# Reading a minibinder interface, mutation by mutation

A phenylalanine stands out from one helix of the target, with aliphatic side chains nearby and a charged stretch farther along. The target is a cyclic nucleotide-binding domain-containing protein, or possibly one domain of it, from an unclassified Ferrovum. The binder is a helical miniprotein of 84 residues. All structures and outcomes here come from computation, not experiment.

Target sequence: MTNFNFLVPPFDTLNMEQRRWVSASVDIEYYPEGEVVLSAEDKPNYLLMIIKGHVKHEEGGEISYIYGPDECFDARGIIAGQINGYFKTAEELIVYRIPKLTINKLIASNNEFGSLLFADLSNKLRAREERTSQRELH

Starting binder: SRLRRALEEVERLAREARRLLRALRALLDRTAEAAARNGGYTEEAMDPIAGIIRVINAVFNDGVFDVADDLRERVEEEERRARQ

Predicted complex (target, then binder):
């Protein structure tokens, strides 16, 4: 039985029943360094939470974000129904995989979970905007 | 030079794209907040949220940022050579 870490936001908002939905469906996966984990050719069927390693999200010809331990990807892809660009491992990667259907059920059943997931997504978009602004000033 | 003029135009377009991304993110935030306040993230409430994200994807996919970076490198090389 895979022991999911429910201390990591937004999963720390789940009640016991909701935690059971995750525990019943979650899996662990391994990817070697330099592998494309998700691309626009894939369906966004899973949210991946990093246990170990880092993943680069590339879109529009540049790095959009670098995901590390306890961070989840691709929430934008799950919500939008399509993956934009691609996600490539920067080193060996170990992740939890949580099915899209489980994530959608959590969002619909737990407003705090949904709101935290959206806040994290928005913060990552803002971080990219800030990097672009710094280049512009130079 | 021709290359510098091209760079200036693409950088102007990149600045406009960044302004659009900021506005779309603000709209995403307000739309998600409104959903949370008005019955939660129902299937119906998620439709416009998904739509906003797809428009954000379209702006990233325009390629203007990548073209700007490429032109900037080329202009710097051209100007470096001219100073020798």
């Amino acid at each position: 039985m895979t022991n999911f870490n429910f201390l990591v936001p937004p999963f720390d908002t789940l009640n016991m029943e909701q935690r059971r939905w995750v525990s019943a469906s979650v899996d662990i996966e391994y990817y070697p360094e330099g592998e494309v984990v998700l691309s626009a050719e894939d369906k966004p069927n899973y949210l991946l939470m990093i246990i170990k390693g880092h993943v680069k999200h590339e879109e529009g010809g540049e790095i959009s974000y670098i995901y590390g331990p306890d961070e989840c990807f691709d929430a934008r892809g799950i919500i939008a129904g399509q993956i934009n660009g691609y996600f490539k491992t920067a080193e060996e990667l170990i992740v939890y995989r949580i099915p899209k259907l489980t994530i959608n059920k959590l969002i619909a059943s737990n407003n705090e979970f949904g709101s935290l997931l959206f806040a994290d997504l928005s913060n990552k978009l803002r971080a990219r905007e800030e990097r672009t602004s710094q280049r512009e000033l130079h | 030079s021709r290359l510098r003029r091209a760079l200036e135009e693409v950088e102007r377009l990149a600045r406009e794209a960044r302004r659009l991304l900021r506005a779309l993110r603000a709209l995403l935030d307000r739309t998600a907040e409104a959903a949370a306040r008005n019955g939660g993230y129902t299937e119906e409430a998620m439709d416009p949220i998904a739509g906003i994200i797809r428009v954000i994807n379209a702006v990233f996919n325009d390629g203007v940022f990548d073209v700007a970076d490429d032109l900037r490198e080329r202009v710097e090389e051209e100007e470096r050579r001219a100073r020798q």

Each round mutates the binder and compares the result with the baseline, the best design up to that point.

## Round 1

Q: Binder Ala32, in helix 1, touches target Phe118. Binder loop residue Tyr41 lies against target Ile107, Asn111, Gly114, Ser115 and Phe118, hydrogen-bonding to Ser115. What do A32V and Y41F do?

A: Computed binding goes up, and both mutations enter the baseline. Phe41 keeps all five neighbors without the hydrogen bond, and Val32 still meets target Phe118. More nonpolar surface around that ring probably helps, though neither mutation can be credited alone.

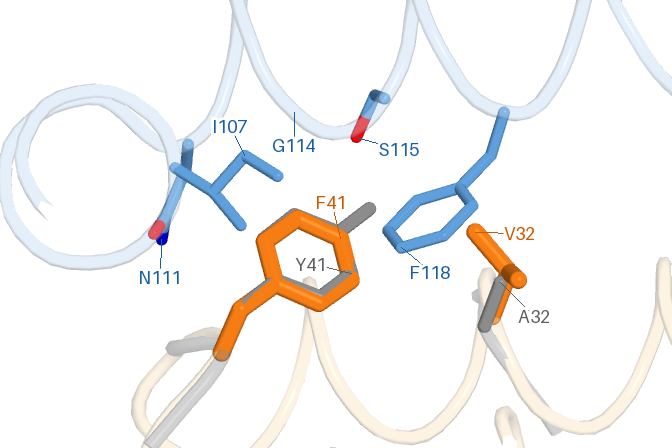
Y41F and A32V beside target Ile107, Ser115 and Phe118, with old side chains gray, new ones orange and target residues blue. These views use one predicted model apiece and draw its polar contacts as dashes; a bond that most other predictions lack is treated as absent in the text.

## Round 2

Q: Binder Arg15, in helix 1, rests against target Glu136, while binder Asp66, in helix 3, grazes target Gly61. How do R15M and D66E fare?

A: The ranking hardly moves, so the baseline stays. Met15 has little contact with target Glu136, while the longer Glu66 reaches target Gly60 and hydrogen-bonds to the Gly61 backbone. The changes may offset each other, or both may matter little.

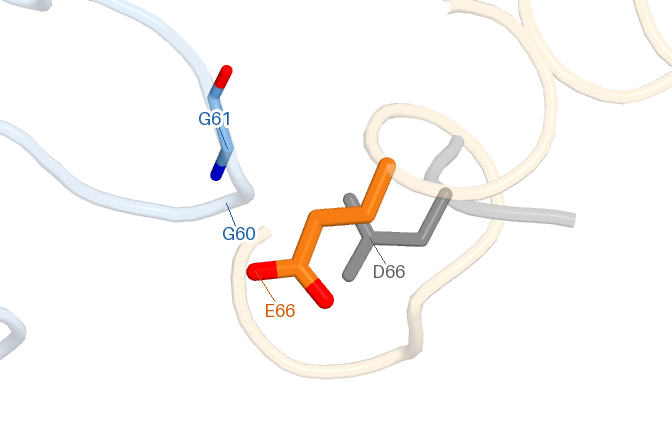
D66E near target Gly60 and Gly61.

## Round 3

Q: Binder Phe41 covers the target patch from Ile107 to Phe118, and binder Met46, in helix 2, touches target Ile79 and Phe118. What follows from F41V and M46V?

A: The variant is far inferior by the score. Val41 retains only target Ile107 and Phe118, and Val46 just brushes Ile79. These short, branched side chains probably leave the patch underfilled.

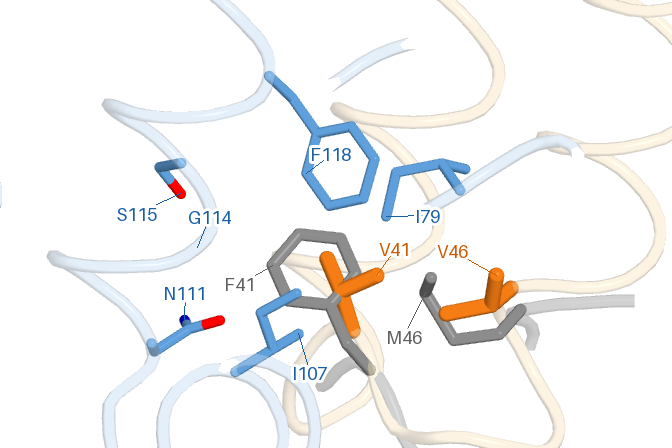
F41V and M46V with target Ile79, Ile107 and Phe118.

## Round 4

Q: Binder Phe41 has five target neighbors, Phe118 among them. Binder Phe60, in helix 2, contacts target Glu59, Gly60, Leu125 and Arg128. What happens with F41M and F60K?

A: Computed binding drops sharply. Met41 reaches only target Ile107 and Phe118. Lys60 forms a salt bridge with target Glu59 but sits near the like-charged Arg76 and loses Leu125. Flexible chains seem poor substitutes for the two broad rings.

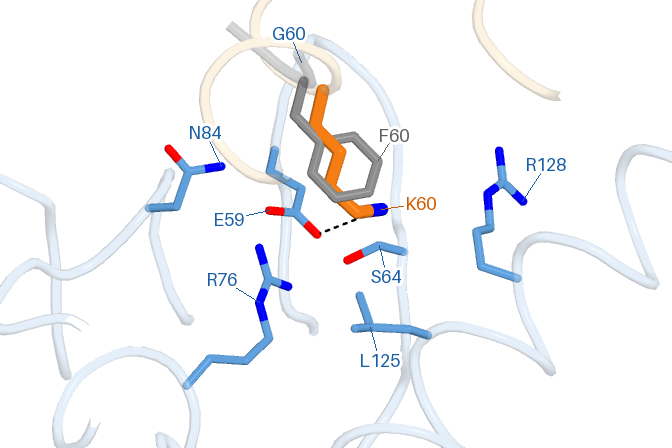
F60K among target Glu59, Arg76, Leu125 and Arg128.

## Round 5

Q: Binder Arg25, in helix 1, lies along target Ser122, Leu125 and Arg126 and pairs with Glu129. Binder Arg54, in helix 2, hydrogen-bonds to the backbone of target Ala80. How do R25I and R54L compare?

A: They rank about level with the baseline, which is retained. Ile25 touches target Leu125 and Arg126, and Leu54 touches Ala80 and Gln82. Nonpolar contact, plus relief from repulsion by target Arg126, may compensate for the lost polar bonds.

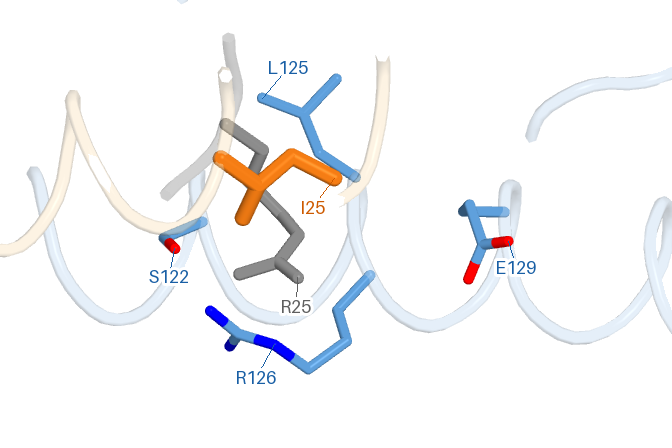
R25I beside target Ser122, Leu125, Arg126 and Glu129.

## Round 6

Q: Binder Phe41 and Ile49, the latter in helix 2, both lean on target Phe118. What is the effect of F41Y and I49F?

A: The pair is predicted to destabilize the complex. Tyr41 regains its hydrogen bond to target Ser115, and Phe49 touches Phe118, but binder Met46 loses target Ile79 and Phe118. The added ring may crowd the methionine out, although the restored hydroxyl could also carry a cost.

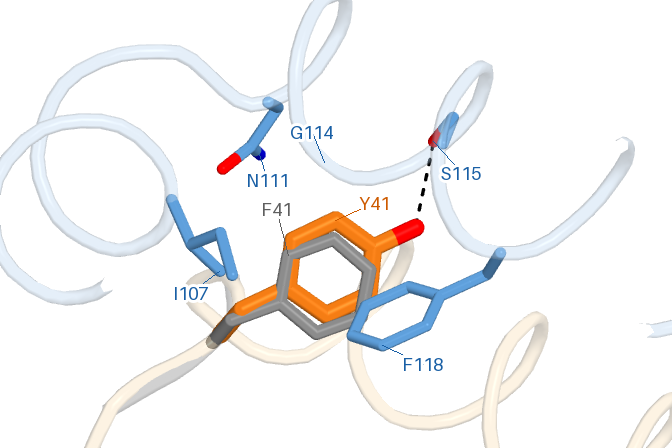
F41Y near target Asn111, Ser115 and Phe118.

## Round 7

Q: Binder Ala36, in helix 1, is in faint contact with target Asn111 and Ser115. Binder Phe60 lies against target Glu59, Gly60, Leu125 and Arg128. Where do A36L and F60E rank?

A: They rank worse. Leu36 meets target Asn111, and Glu60 forms salt bridges with target Arg76 and Arg128 while approaching the like-charged Glu59. Both charges have now been tried at position 60, and the mixed surroundings plausibly suit a neutral ring better than either.

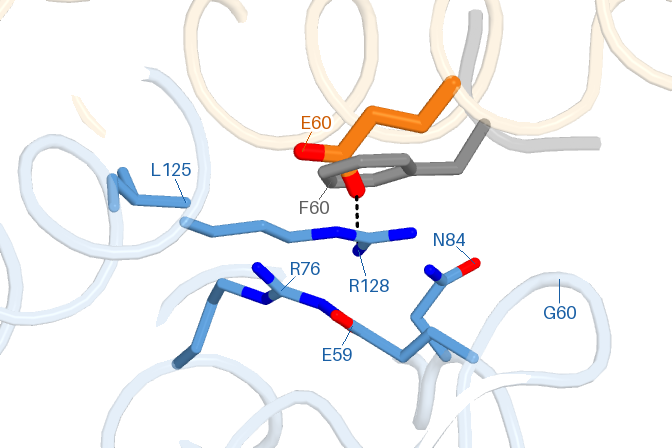
F60E among target Glu59, Arg76 and Arg128.

## Round 8

Q: Binder Arg18, in helix 1, touches target Thr132 and pairs with Glu136. Binder Phe65, in helix 3, skims target Gly60. What comes of R18E and F65M?

A: Computed binding is essentially unchanged, as is the baseline. Glu18 keeps target Thr132 and pairs with Arg128 instead, close to the like-charged Glu62. Met65 only grazes target Arg128. One salt bridge apparently stands in for another.

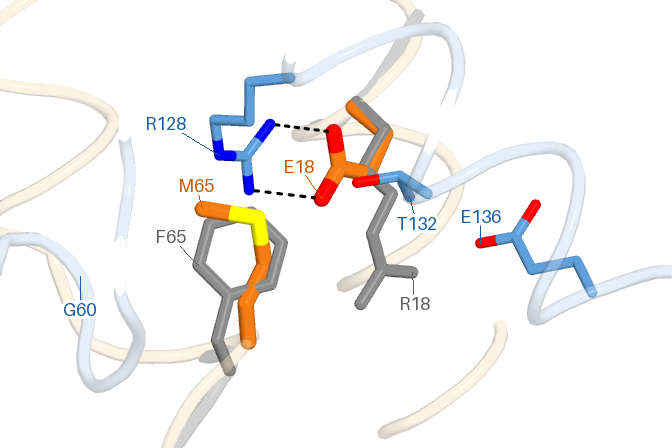
R18E and F65M near target Arg128, Thr132 and Glu136.

## Round 9

Q: Binder Phe41 sits against the target's Phe118 patch, and binder Arg54 bonds to the backbone of target Ala80. What do F41H and R54F bring?

A: The design ranks far worse. It has no reliably predicted binding position, so new contacts cannot be read. Since position 54 accepted leucine in round 5, suspicion falls on the smaller, more polar histidine ring at 41, though Phe54 may contribute.

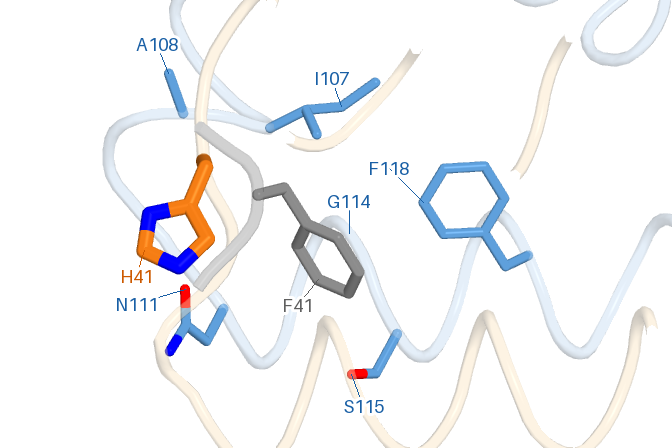
F41H laid onto the earlier design's pose, near target Ile107, Asn111 and Phe118.

## Round 10

Q: Binder Ala36 lightly contacts target Asn111 and Ser115. In binder helix 2, Met46 touches target Ile79 and Phe118, Ile53 touches Ile79 and Ala80, and Ile56 grazes Arg76 and Leu125. How do A36N, M46V, I53P and I56V fare together?

A: Computed binding falls steeply, and the binder's placement becomes too uncertain to assign contacts. Proline lacks the backbone hydrogen a helix needs and may distort helix 2, while the valines remove nonpolar bulk. The four effects cannot be separated.

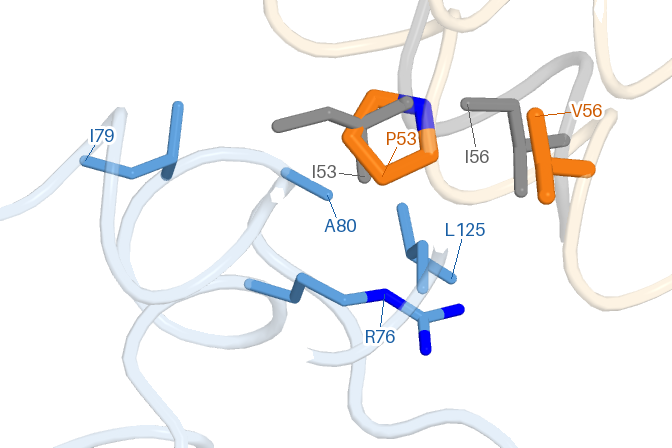
I53P and I56V laid onto the earlier design's pose, near target Arg76, Ile79, Ala80 and Leu125.

## Round 11

Q: Binder Pro48, in helix 2, and Glu76, in helix 3, have no lasting target contact. Binder Phe60 meets target Glu59, Gly60, Leu125 and Arg128, and binder Asp66 skims target Gly61. What do P48R, F60W, D66E and E76R do?

A: The set is predicted to stabilize the complex, and all four are carried forward. Trp60 lies across target Arg128, Glu129 and Thr132, and Glu66 again bonds to the target Gly61 backbone. Binder Arg76 brushes target Arg135 and Leu137, while Arg48 makes no consistent contact.

The broader ring is a plausible contributor, and removing proline may steady helix 2. D66E brought no net gain alongside R15M in round 2, but none of the four is tested alone.

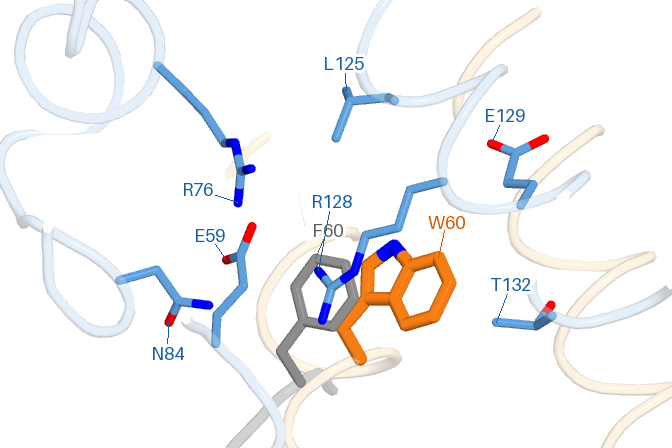
F60W with target Leu125, Arg128, Glu129 and Thr132.

## Round 12

Q: Binder Arg25 pairs with target Glu129, Ile53 touches target Arg76, Ile79 and Leu121, and Arg54 bonds to target Ala80. Binder Arg72, in helix 3, lies along target Arg135 to Leu137, hydrogen-bonding to the Arg135 backbone. What follows from R25M, I53H, R54H and R72I?

A: By the score, the result is far inferior. Met25 touches target Leu125 and Glu129 without a salt bridge, His53 loses Ile79, and Ile72 keeps only Leu137. His54 preserves its backbone bond. A polar ring in the largely nonpolar setting of position 53 may be one cost among several.

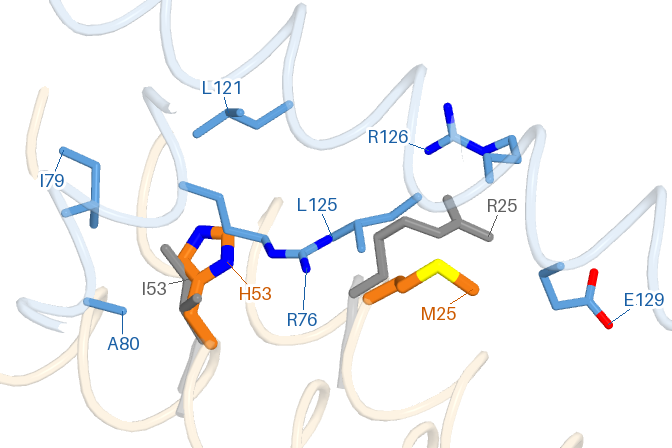
R25M and I53H near target Ile79, Leu121, Leu125 and Glu129.

## Round 13

Q: In binder helix 1, Leu21 touches target Glu129, and Arg25 pairs with that glutamate while lying along Ser122, Leu125 and Arg126. How do L21I and R25L compare?

A: Computed binding goes down. Ile21 still meets target Glu129, but Leu25 keeps only Leu125 and Arg126, and binder Arg22 takes up a salt bridge to Glu129. Ile25 had similar contacts in round 5 with no net loss, so the contacts do not fully explain this decline.

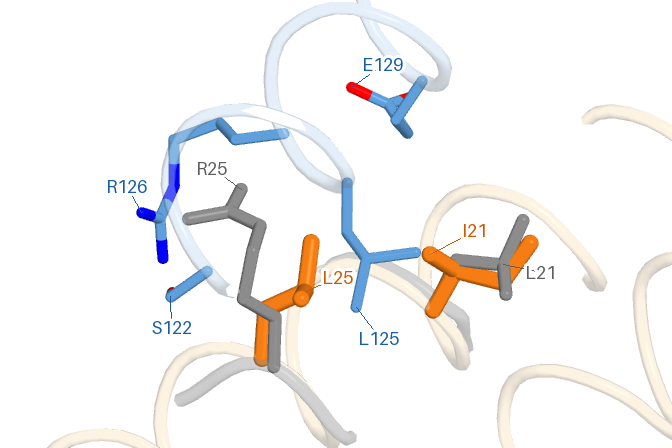
R25L and L21I beside target Ser122, Leu125, Arg126 and Glu129.

## Round 14

Q: Binder Phe65 now rests on target Thr132. Binder Asp69, also in helix 3, pairs with target Arg135 near the like-charged Glu62. What is the effect of F65W and D69E?

A: The variant roughly ties, and the baseline stands. Trp65 keeps target Thr132, while Glu69 loses both the salt bridge and the nearby like charge. Attraction and repulsion may have been nearly canceling here.

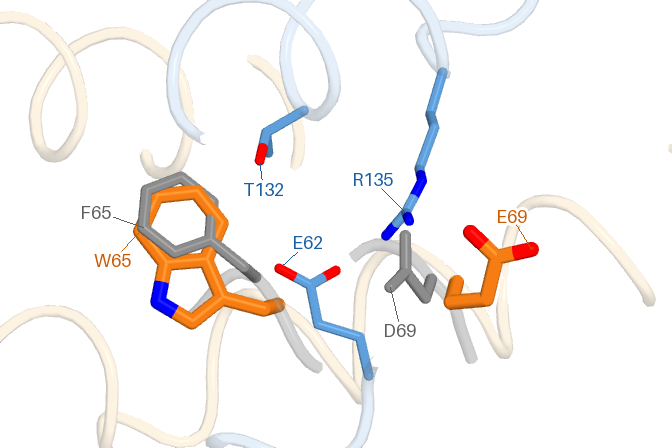
D69E and F65W near target Glu62, Thr132 and Arg135.

## Round 15

Q: Binder Asn57, in helix 2, hydrogen-bonds to target Arg76 and touches Asn84. Binder Trp60 spans target Arg128, Glu129 and Thr132. Where do N57D and W60R rank?

A: They rank worse than the baseline. Asp57 gains a salt bridge to target Arg76 and hydrogen bonds to Gln82 and Asn84. Arg60 pairs with target Glu59 but sits near Arg76 and Arg128. As in rounds 4 and 7, new ion pairs seem not to repay the loss of the ring.

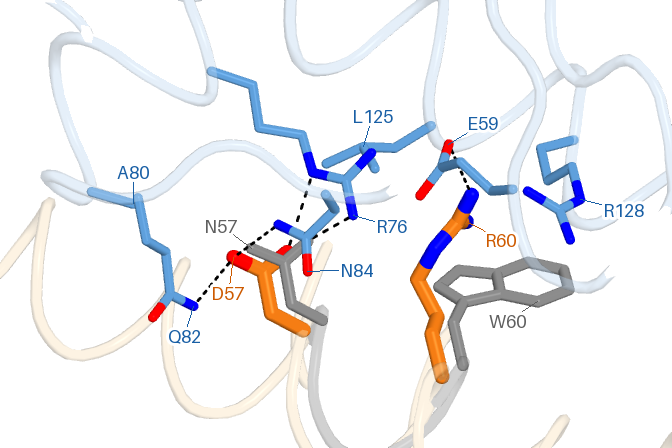
N57D and W60R among target Glu59, Arg76, Gln82, Asn84 and Arg128.

## Round 16

Q: Binder Leu21 meets target Glu129, and binder Arg25 runs along target Ser122, Leu125 and Arg126 while pairing with Glu129. What happens with L21Y and R25L?

A: The combination is predicted to destabilize the complex. Tyr21 touches target Leu125 and Glu129 and hydrogen-bonds to the Leu125 backbone, while Leu25 again loses Ser122 and Glu129. Leu25 is shared with round 13 and may be responsible, but position 21 changes both times.

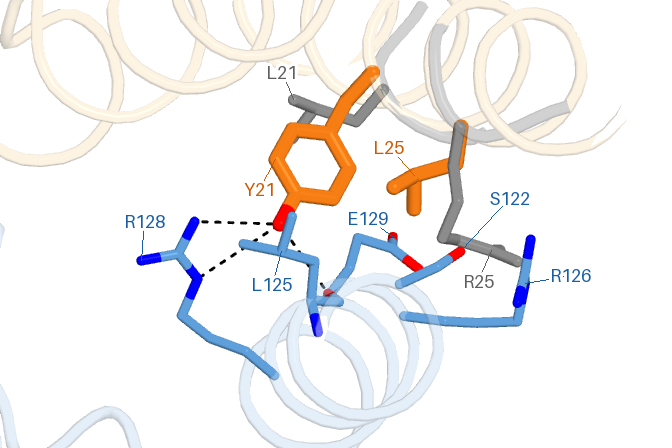
R25L and L21Y near target Ser122, Leu125, Arg126 and Glu129.

## The resulting design

The best design is the one from round 11, carrying A32V, Y41F, P48R, F60W, D66E and E76R. It ranks far better than the start, and its interface is predicted with confidence.

Final binder: SRLRRALEEVERLAREARRLLRALRALLDRTVEAAARNGGFTEEAMDRIAGIIRVINAVWNDGVFEVADDLRERVREEERRARQ

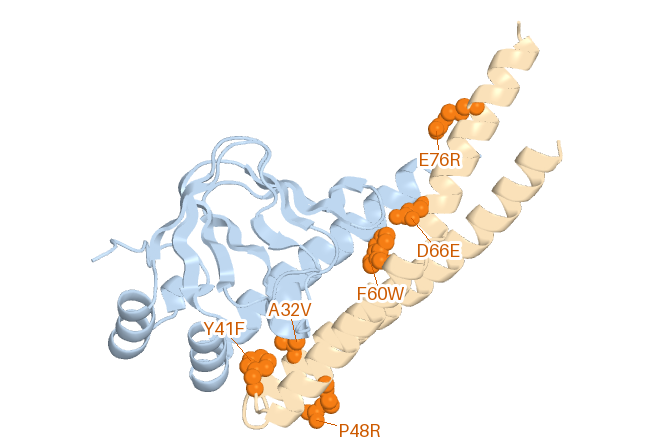
The whole final complex, with the target pale blue, the binder pale orange and side chains that differ from the start as orange spheres.

## What this target wants

The predictions favor a nonpolar cluster around target Phe118 and Ile79, supplied by binder Val32, Phe41, Met46, Ile49 and Ile53. They also favor a large aromatic at binder position 60, where tryptophan covers target Arg128, Glu129 and Thr132. Around these, the best design places Arg25 by target Glu129, Asn57 by target Arg76, and Glu66 and Arg72 against the target backbone. Binder positions 15, 18, 54, 65 and 69 appear more tolerant.

The predictions argue against valine, methionine or histidine at binder position 41, valine at 46, added bulk at 49, proline or histidine at 53, leucine at 25 and either charge at 60. Each was tried alongside other mutations, so these are inferences. Overall, the modelled complex seems to gain more from well-fitted nonpolar surface than from extra salt bridges.